# Mutating a minibinder against a DUF4240 domain-containing protein

The target was a DUF4240 domain-containing protein from Eisenbacteria bacterium.

Target sequence: MSPADEKFWDAVDRIRAAEPRYRRECYGFVMAALGWTVQALPAERLADPAHRHLTGGELLQGVVALARREFGLMAPTVFREWGLVQGSDLGAVVFQLVAAGQLSARPEDRPEDFEGGPGLLAALSEGLDLGVPRRPKPRPSGDPDPPGTEA

Starting binder: GLSAKEIAILFRAQLAYIKNNPNYSSSEKRRRVESLKRLVKMFKESGDESDREIFERLLEEFEEVLEILAKNQ

Computed backbone of the complex, before any changes:
Amino acid sequence: MSPADEKFWDAVDRIRAAEPRYRRECYGFVMAALGWTVQALPAERLADPAHRHLTGGELLQGVVALARREFGLMAPTVFREWGLVQGSDLGAVVFQLVAAGQLSARPEDRPEDFEGGPGLLAALSEGLDLGVPRRPKPRPSGDPDPPGTEA
Amino acid sequence: GLSAKEIAILFRAQLAYIKNNPNYSSSEKRRRVESLKRLVKMFKESGDESDREIFERLLEEFEEVLEILAKNQ
């Protein structure tokens, strides 16, 4: 395990010692979803550091998309077990990671940025088909692993 | 929430989806199955003892798929 990975999981463990609301695994997943979503940005955004910062809505959409891809039918059940029920839970996890120095935030970023739209579990359940995957459009090879339980 | 039996049904459906996906390499299938197997362990540990056999049987099914994927490399 790299020193950066140790620093990350030490920070997560300190967060959870103070507020054990969210499972350890969900913090790694949120970081994976962030990286995965940034990698999928249009080339013009990737080329400009000022435009690579995801909005709360973009991160929420990325989290939902990666969860559907990785967990399929299990996605809502996994998120409920993790404590990620509402968009505000995602915001709380993100803000905890920012406060712990594990993510950067712009000064205008607020936890409330995650509170619009349908609930997180509802978004995960929307459009899911049992046993019939929608064939995705071309994606970068080597999609990131969820880091969660492997650290 | 869902019962242990319903959770196991969903895990089996997802396992079948990964196993039969023509767009995943064998190594990608193994990565995804290993990730889901850890989730099965999480539900086994957090659930009632009366449900433990359901998840233990499910873990055996996941290990069988992993063995198949290792042979197909």

All structures and binding outcomes here came from prediction, and none was measured.

## 1. R32H

The first mutant carried R32H in the binder's second helix. The starting design had no reliable pose, so R32 had no assignable partners. What R32H did, basically, was leave predicted binding about as it was. H32 only grazed target R69 and E70, apparently too lightly to matter. The starting design stayed the current lead.

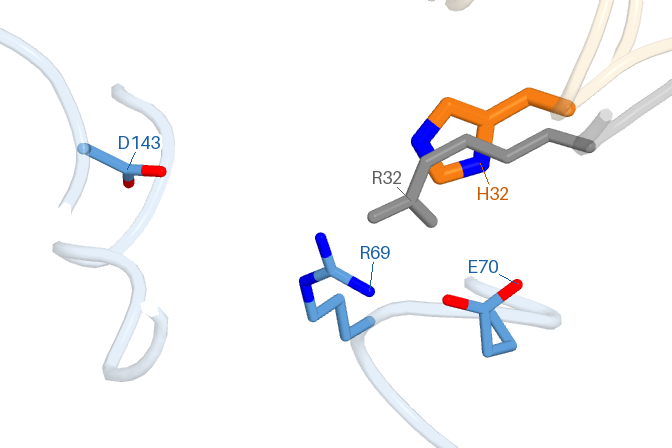
R32H near target R69, E70 and D143, with the old side chain in gray, the new one in orange and target residues in blue. The close-ups each come from a single predicted structure, whose polar contacts are dashed; a bond that most other predictions lack is treated as absent in the text.

## 2. L10M and F11Y

This mutant paired L10M with F11Y in the first helix, where neither original residue had dependable contacts. When both were made, the binder's predicted affinity slipped. The complex remained uncertain, so contacts could not explain the drop or assign it to either mutation. Both were discarded.

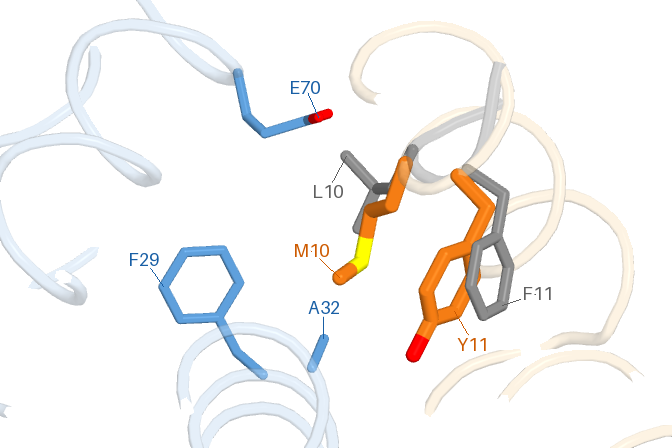
L10M and F11Y near target F29, A32 and E70, with the old binder laid onto the new pose.

## 3. I7H and L39K

I7H in the first helix and L39K in the second replaced two hydrophobic residues whose partners were unknown. For the modelled complex, the pair was an affinity-reducing change, and it was not kept. Again no trustworthy pose emerged. Losing nonpolar surface may have hurt, but the two effects could not be separated.

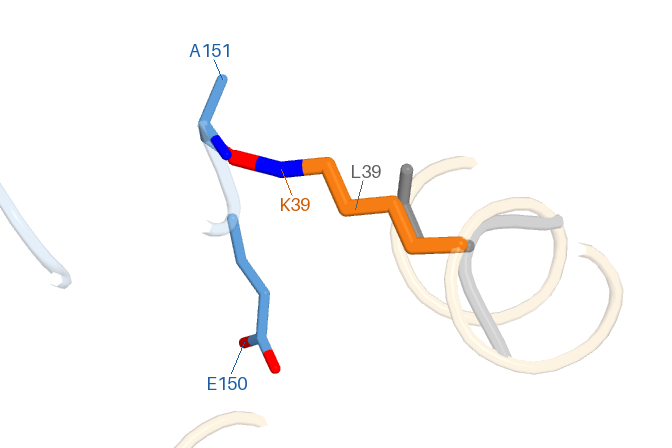
L39K near target E150 and A151, with the old binder laid onto the new pose.

## 4. L10M

Here L10M was tried alone, with the first-helix leucine's contacts still undefined. What it did was reduce predicted binding, so L10 stayed. The methionine was thus unfavorable even without F11Y, though the unsettled pose offered no structural reason.

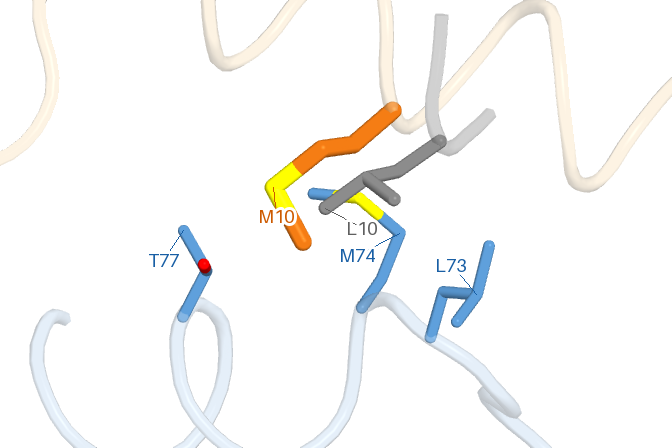
L10M near target L73, M74 and T77.

## 5. R31Y

R31Y put an aromatic ring in place of a second-helix arginine with no established partner. With this mutation, predicted affinity was roughly preserved. The binder still found no convincing placement, so this said little about the position. The current lead was unchanged.

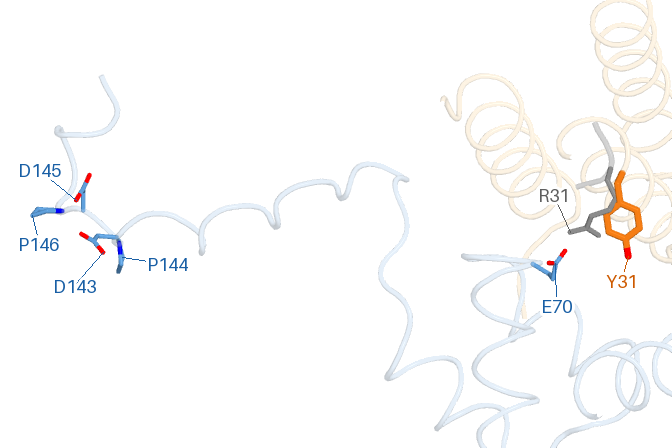
R31Y near target E70, D143, P144, D145 and P146.

## 6. V40A

V40A trimmed a second-helix valine, which also lacked defined contacts. In the computed complex, this was an affinity-enhancing change, and the mutant became the current lead. The binder now had an interpretable pose, yet A40 made no consistent contact with the target. The benefit was probably indirect: alanine favors helices more than β-branched valine does, and may have helped this helix settle.

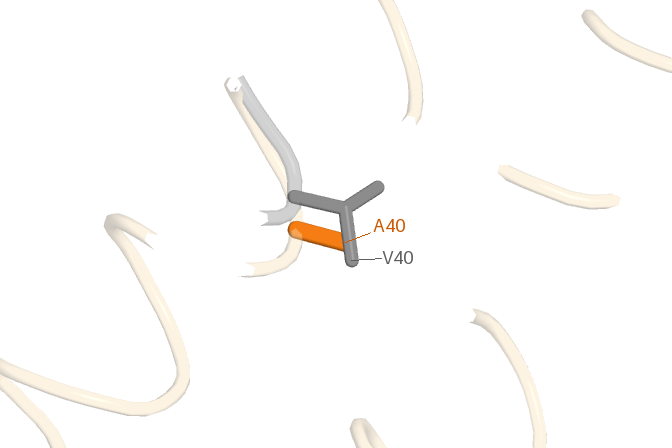
V40A, with no target residue close enough to be drawn.

## 7. M42L

M42L altered a second-helix methionine that rested against target R23, E81 and W82. What the swap did was sharply reduce predicted binding, and it was rejected. The mutant no longer had a credible pose. Leucine is also hydrophobic, but it is shorter and branched, so this spot likely needed methionine's reach and flexibility.

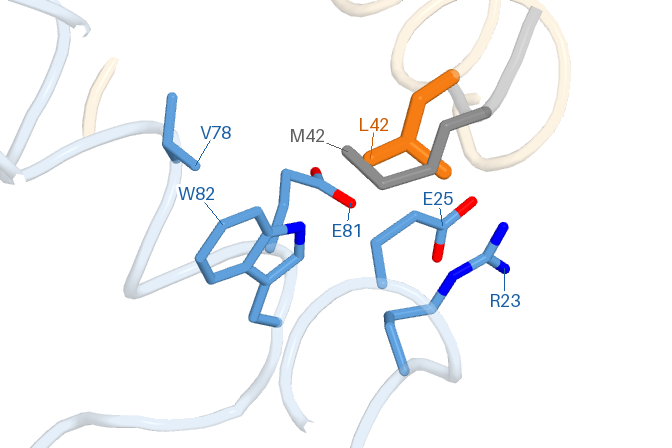
M42L among target R23, E25, V78, E81 and W82.

## 8. A13K

A13K lengthened a first-helix residue that only brushed target L73. Where this mutation was made, predicted affinity climbed steeply. The binder shifted, K13 lay against target L73, and binder Q14 gained contact with target M74. Lysine's long hydrocarbon stem probably covered a leucine that alanine could hardly reach, leaving the charged tip free to face water. A13K joined V40A in the current lead.

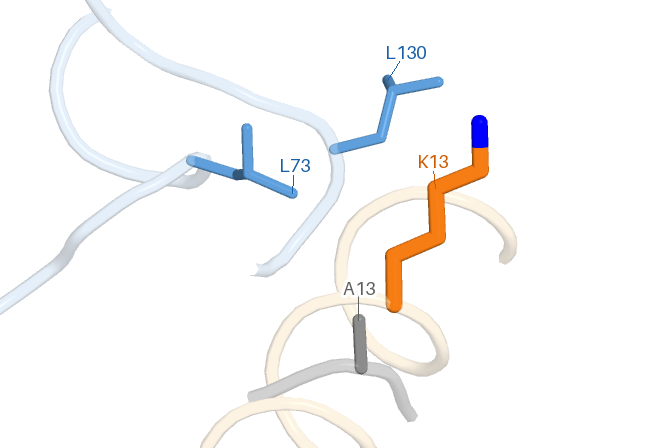
A13K beside target L73 and L130.

## 9. Y17L and N23T

This mutant combined Y17L in the first helix with N23T in the following loop. Binder Y17 had leaned on target P133, while binder N23 had no lasting contact. For the modelled complex, the pair was an affinity-enhancing change, and both mutations entered the current lead.

The pose moved, bringing L17 against target L73, while T23 still had no regular partner. Adding a leucine to the cover around L73 was a plausible cause, but neither mutation was tested alone, so neither could take the credit.

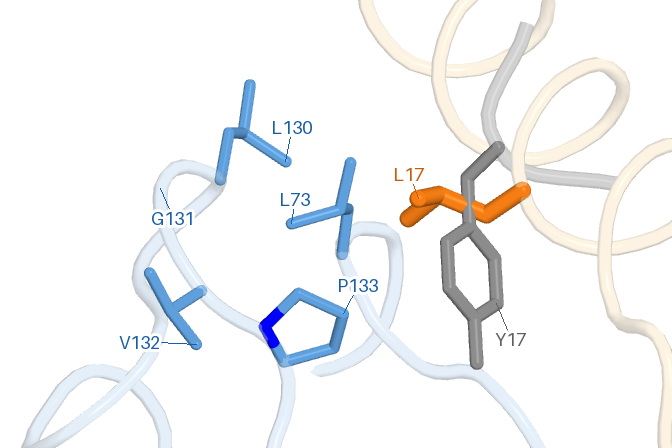
Y17L near target L73, L130, G131, V132 and P133.

## 10. M42K

M42K placed a positive charge where the methionine nestled against target R23, E81 and W82. What it did, basically, was cut predicted binding severely, so M42 was retained.

K42 only skimmed target E25. The binder moved, losing both the salt bridge from its R31 to target E70 and the hydrogen bond from its S46 to target E81. Taken with M42L, this suggested that the site wanted a side chain both long and uncharged.

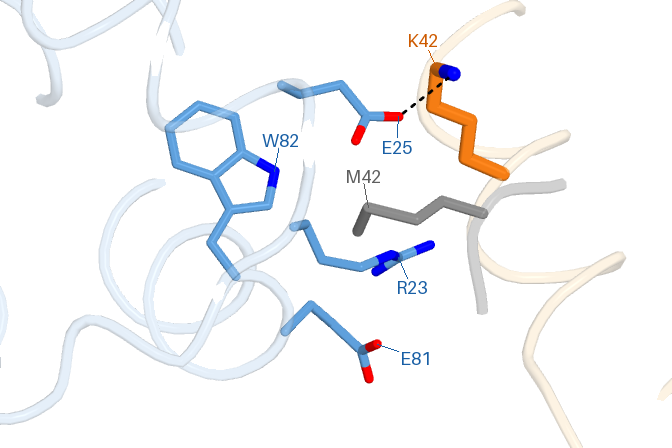
M42K among target R23, E25, E81 and W82.

## 11. G1H

G1H added a side chain at the binder's N-terminus, where glycine had made glancing contact with target R80. With this mutation, predicted affinity held about level, and the current lead kept G1. The pose shifted, and H1 both hydrogen-bonded to R80 and lay against it. An interaction at a floppy chain end may gain little once the costs of ordering it and displacing water are paid.

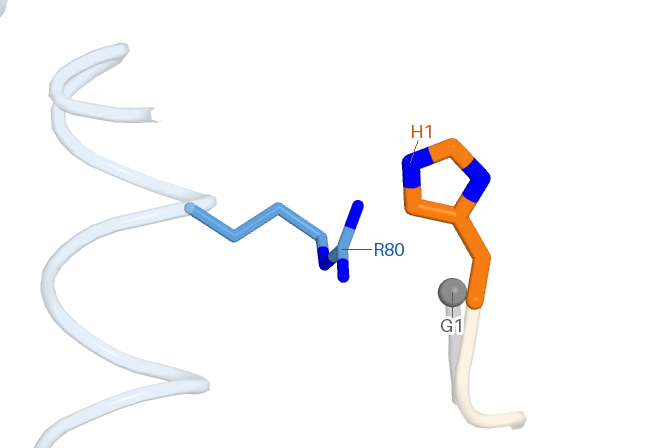
G1H near target R80, with the old binder laid onto the new pose.

## 12. L39K

L39K returned on its own, now that the leucine was seen sitting against target F71 and V78. In the prediction, this was a strongly affinity-reducing change, and it was dropped. No dependable pose survived. The likely problem was forcing a charge onto a greasy patch, where it would lose water without finding a partner.

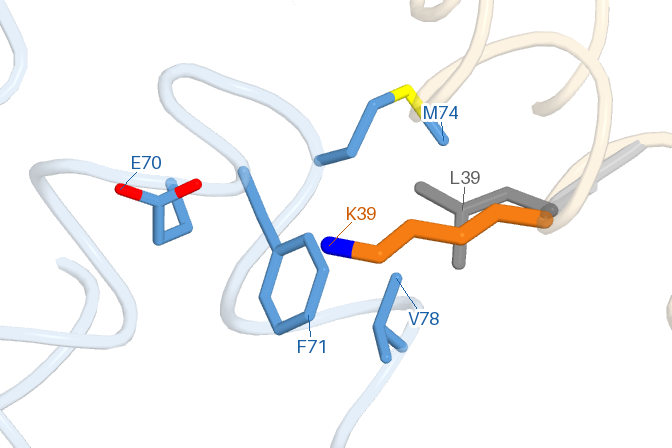
L39K near target E70, F71, M74 and V78, with the mutant laid onto the earlier design's pose.

## 13. Q14F

Q14F replaced a first-helix glutamine that fitted against target G72 and M74 and hydrogen-bonded to the backbone of target L73. What the mutation did was greatly weaken predicted binding, so Q14 remained. The mutant could not be placed reliably. Phenylalanine cannot make that hydrogen bond, and its ring may have been too bulky so close to the target's loop.

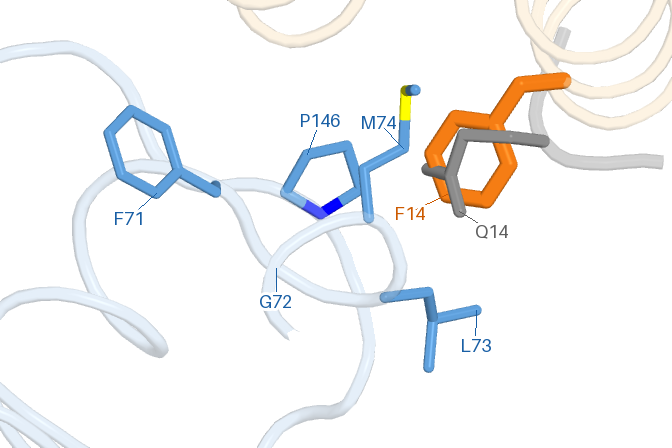
Q14F near target F71, G72, L73, M74 and P146.

## 14. K13N

K13N shortened the lysine that lay along target L73. Where this mutation was made, predicted affinity fell a long way, and the current lead kept K13. N13 held no persistent contact, the pose shifted, and binder L17 also came off L73. Both alanine and asparagine did much worse than lysine here, which pointed to the value of a long aliphatic stem, though a role for the charge was not excluded.

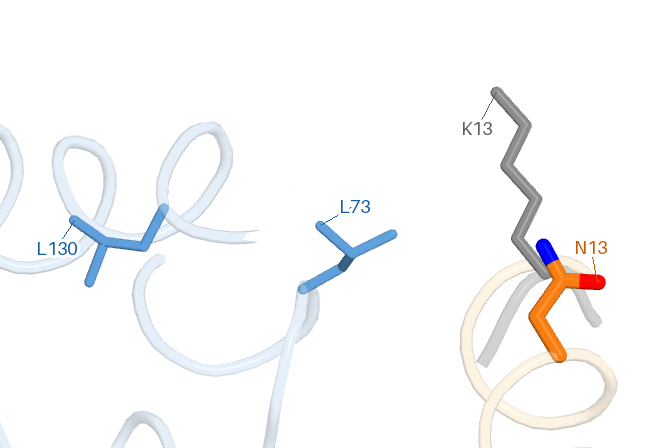
K13N near target L73 and L130.

## 15. R32K

R32K changed a second-helix arginine that hydrogen-bonded to the backbone of target R69 while sitting near that residue's own positive charge. For the computed complex, this was an affinity-reducing change, and it was set aside.

K32 kept the backbone bond and avoided the close approach of like charges, so the contacts did not explain the loss. Arginine's broader head may have suited this pose better. The earlier, neutral R32H was no direct comparison, since it was made before the binder had settled.

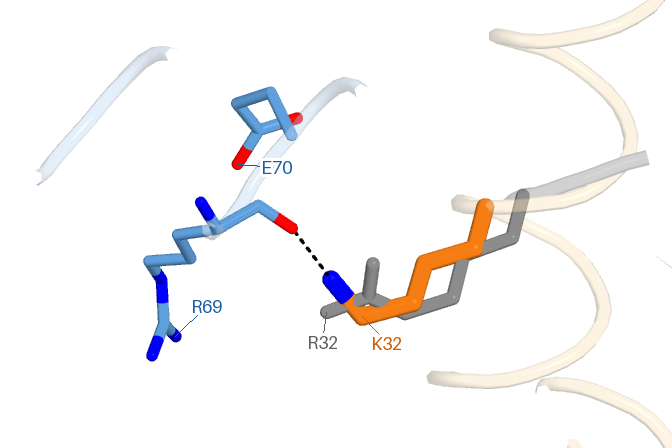
R32K beside target R69 and E70.

## 16. S35W

S35W enlarged a second-helix serine that just reached target F71. What it did was lower predicted binding drastically, so the serine stayed. W35 did press against F71, but the binder moved. The indole probably needed more room than was available and pushed the helix out of a better fit.

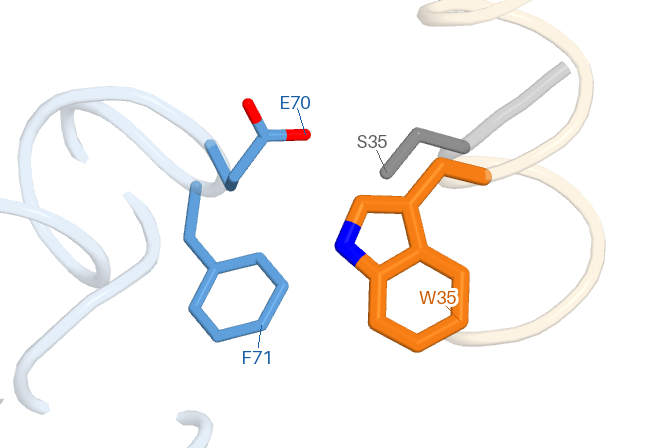
S35W next to target E70 and F71.

## 17. L39W

L39W put a large aromatic residue in place of the leucine on target F71 and V78. With this mutation, predicted affinity dropped heavily, and the current lead kept L39. W39 contacted target E25, F71 and W82 but no longer V78, suggesting it was too big to sit where leucine had. Alongside L39K, this implied that the position needed both nonpolar character and moderate size.

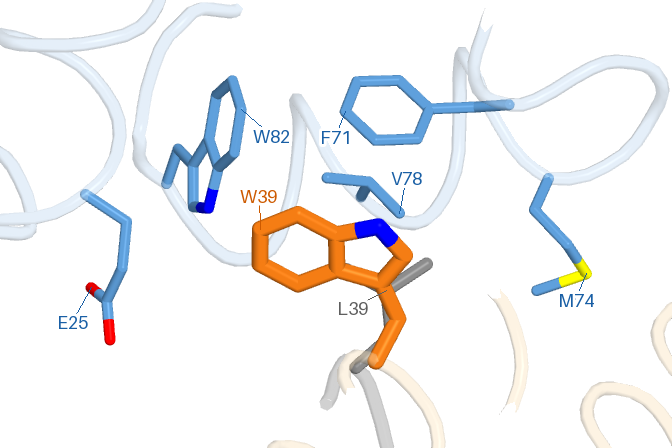
L39W among target E25, F71, M74, V78 and W82.

## The best design and what this target wants

The best design was the mutant from trial 9, carrying A13K, Y17L, N23T and V40A. It had a confidently modelled interface and far better predicted binding than the start.

Final sequence: GLSAKEIAILFRKQLALIKNNPTYSSSEKRRRVESLKRLAKMFKESGDESDREIFERLLEEFEEVLEILAKNQ

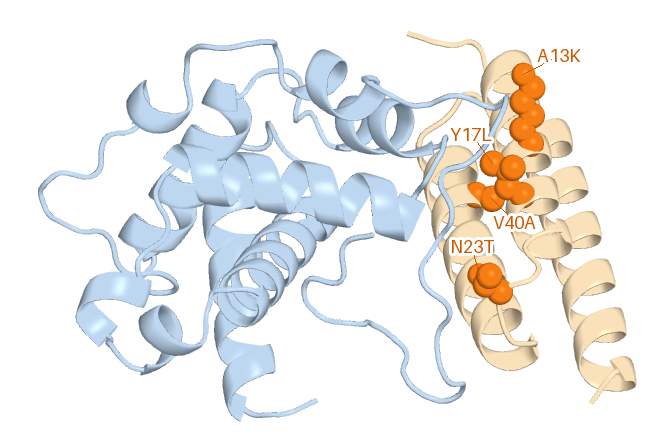
The whole final complex, with the target in pale blue, the binder in pale orange and side chains that differ from the start as orange spheres.

The predictions favored a binder whose first helix covered target L73, M74 and T77. Binder K13 and L17 lay on L73, L10 and F11 on M74, and I7 on T77. Position 13 did best with a long side chain, and position 14 with a glutamine able to hydrogen-bond to the target's L73 backbone.

On the second helix, the predictions favored a medium-sized hydrophobic residue at 39 for target F71 and V78, a long, flexible, uncharged one at 42 for target R23, E81 and W82, and a small one at 35. Arginine beat lysine at 32, by the target's R69 backbone. Binder R31 formed a salt bridge with target E70, while F43 rested on target T77 and E81, and S46 hydrogen-bonded to E81. Those contacts were not tested individually in the final pose. Away from the interface, alanine was preferred to valine at 40.

The predictions disfavored lysine at 39 or 42, leucine at 42, short side chains at 13, and bulky aromatics at 14, 35 or 39. New contacts alone did not improve modelled binding, as G1H and S35W showed. The favored side chains were those whose length and polarity matched the surface facing them.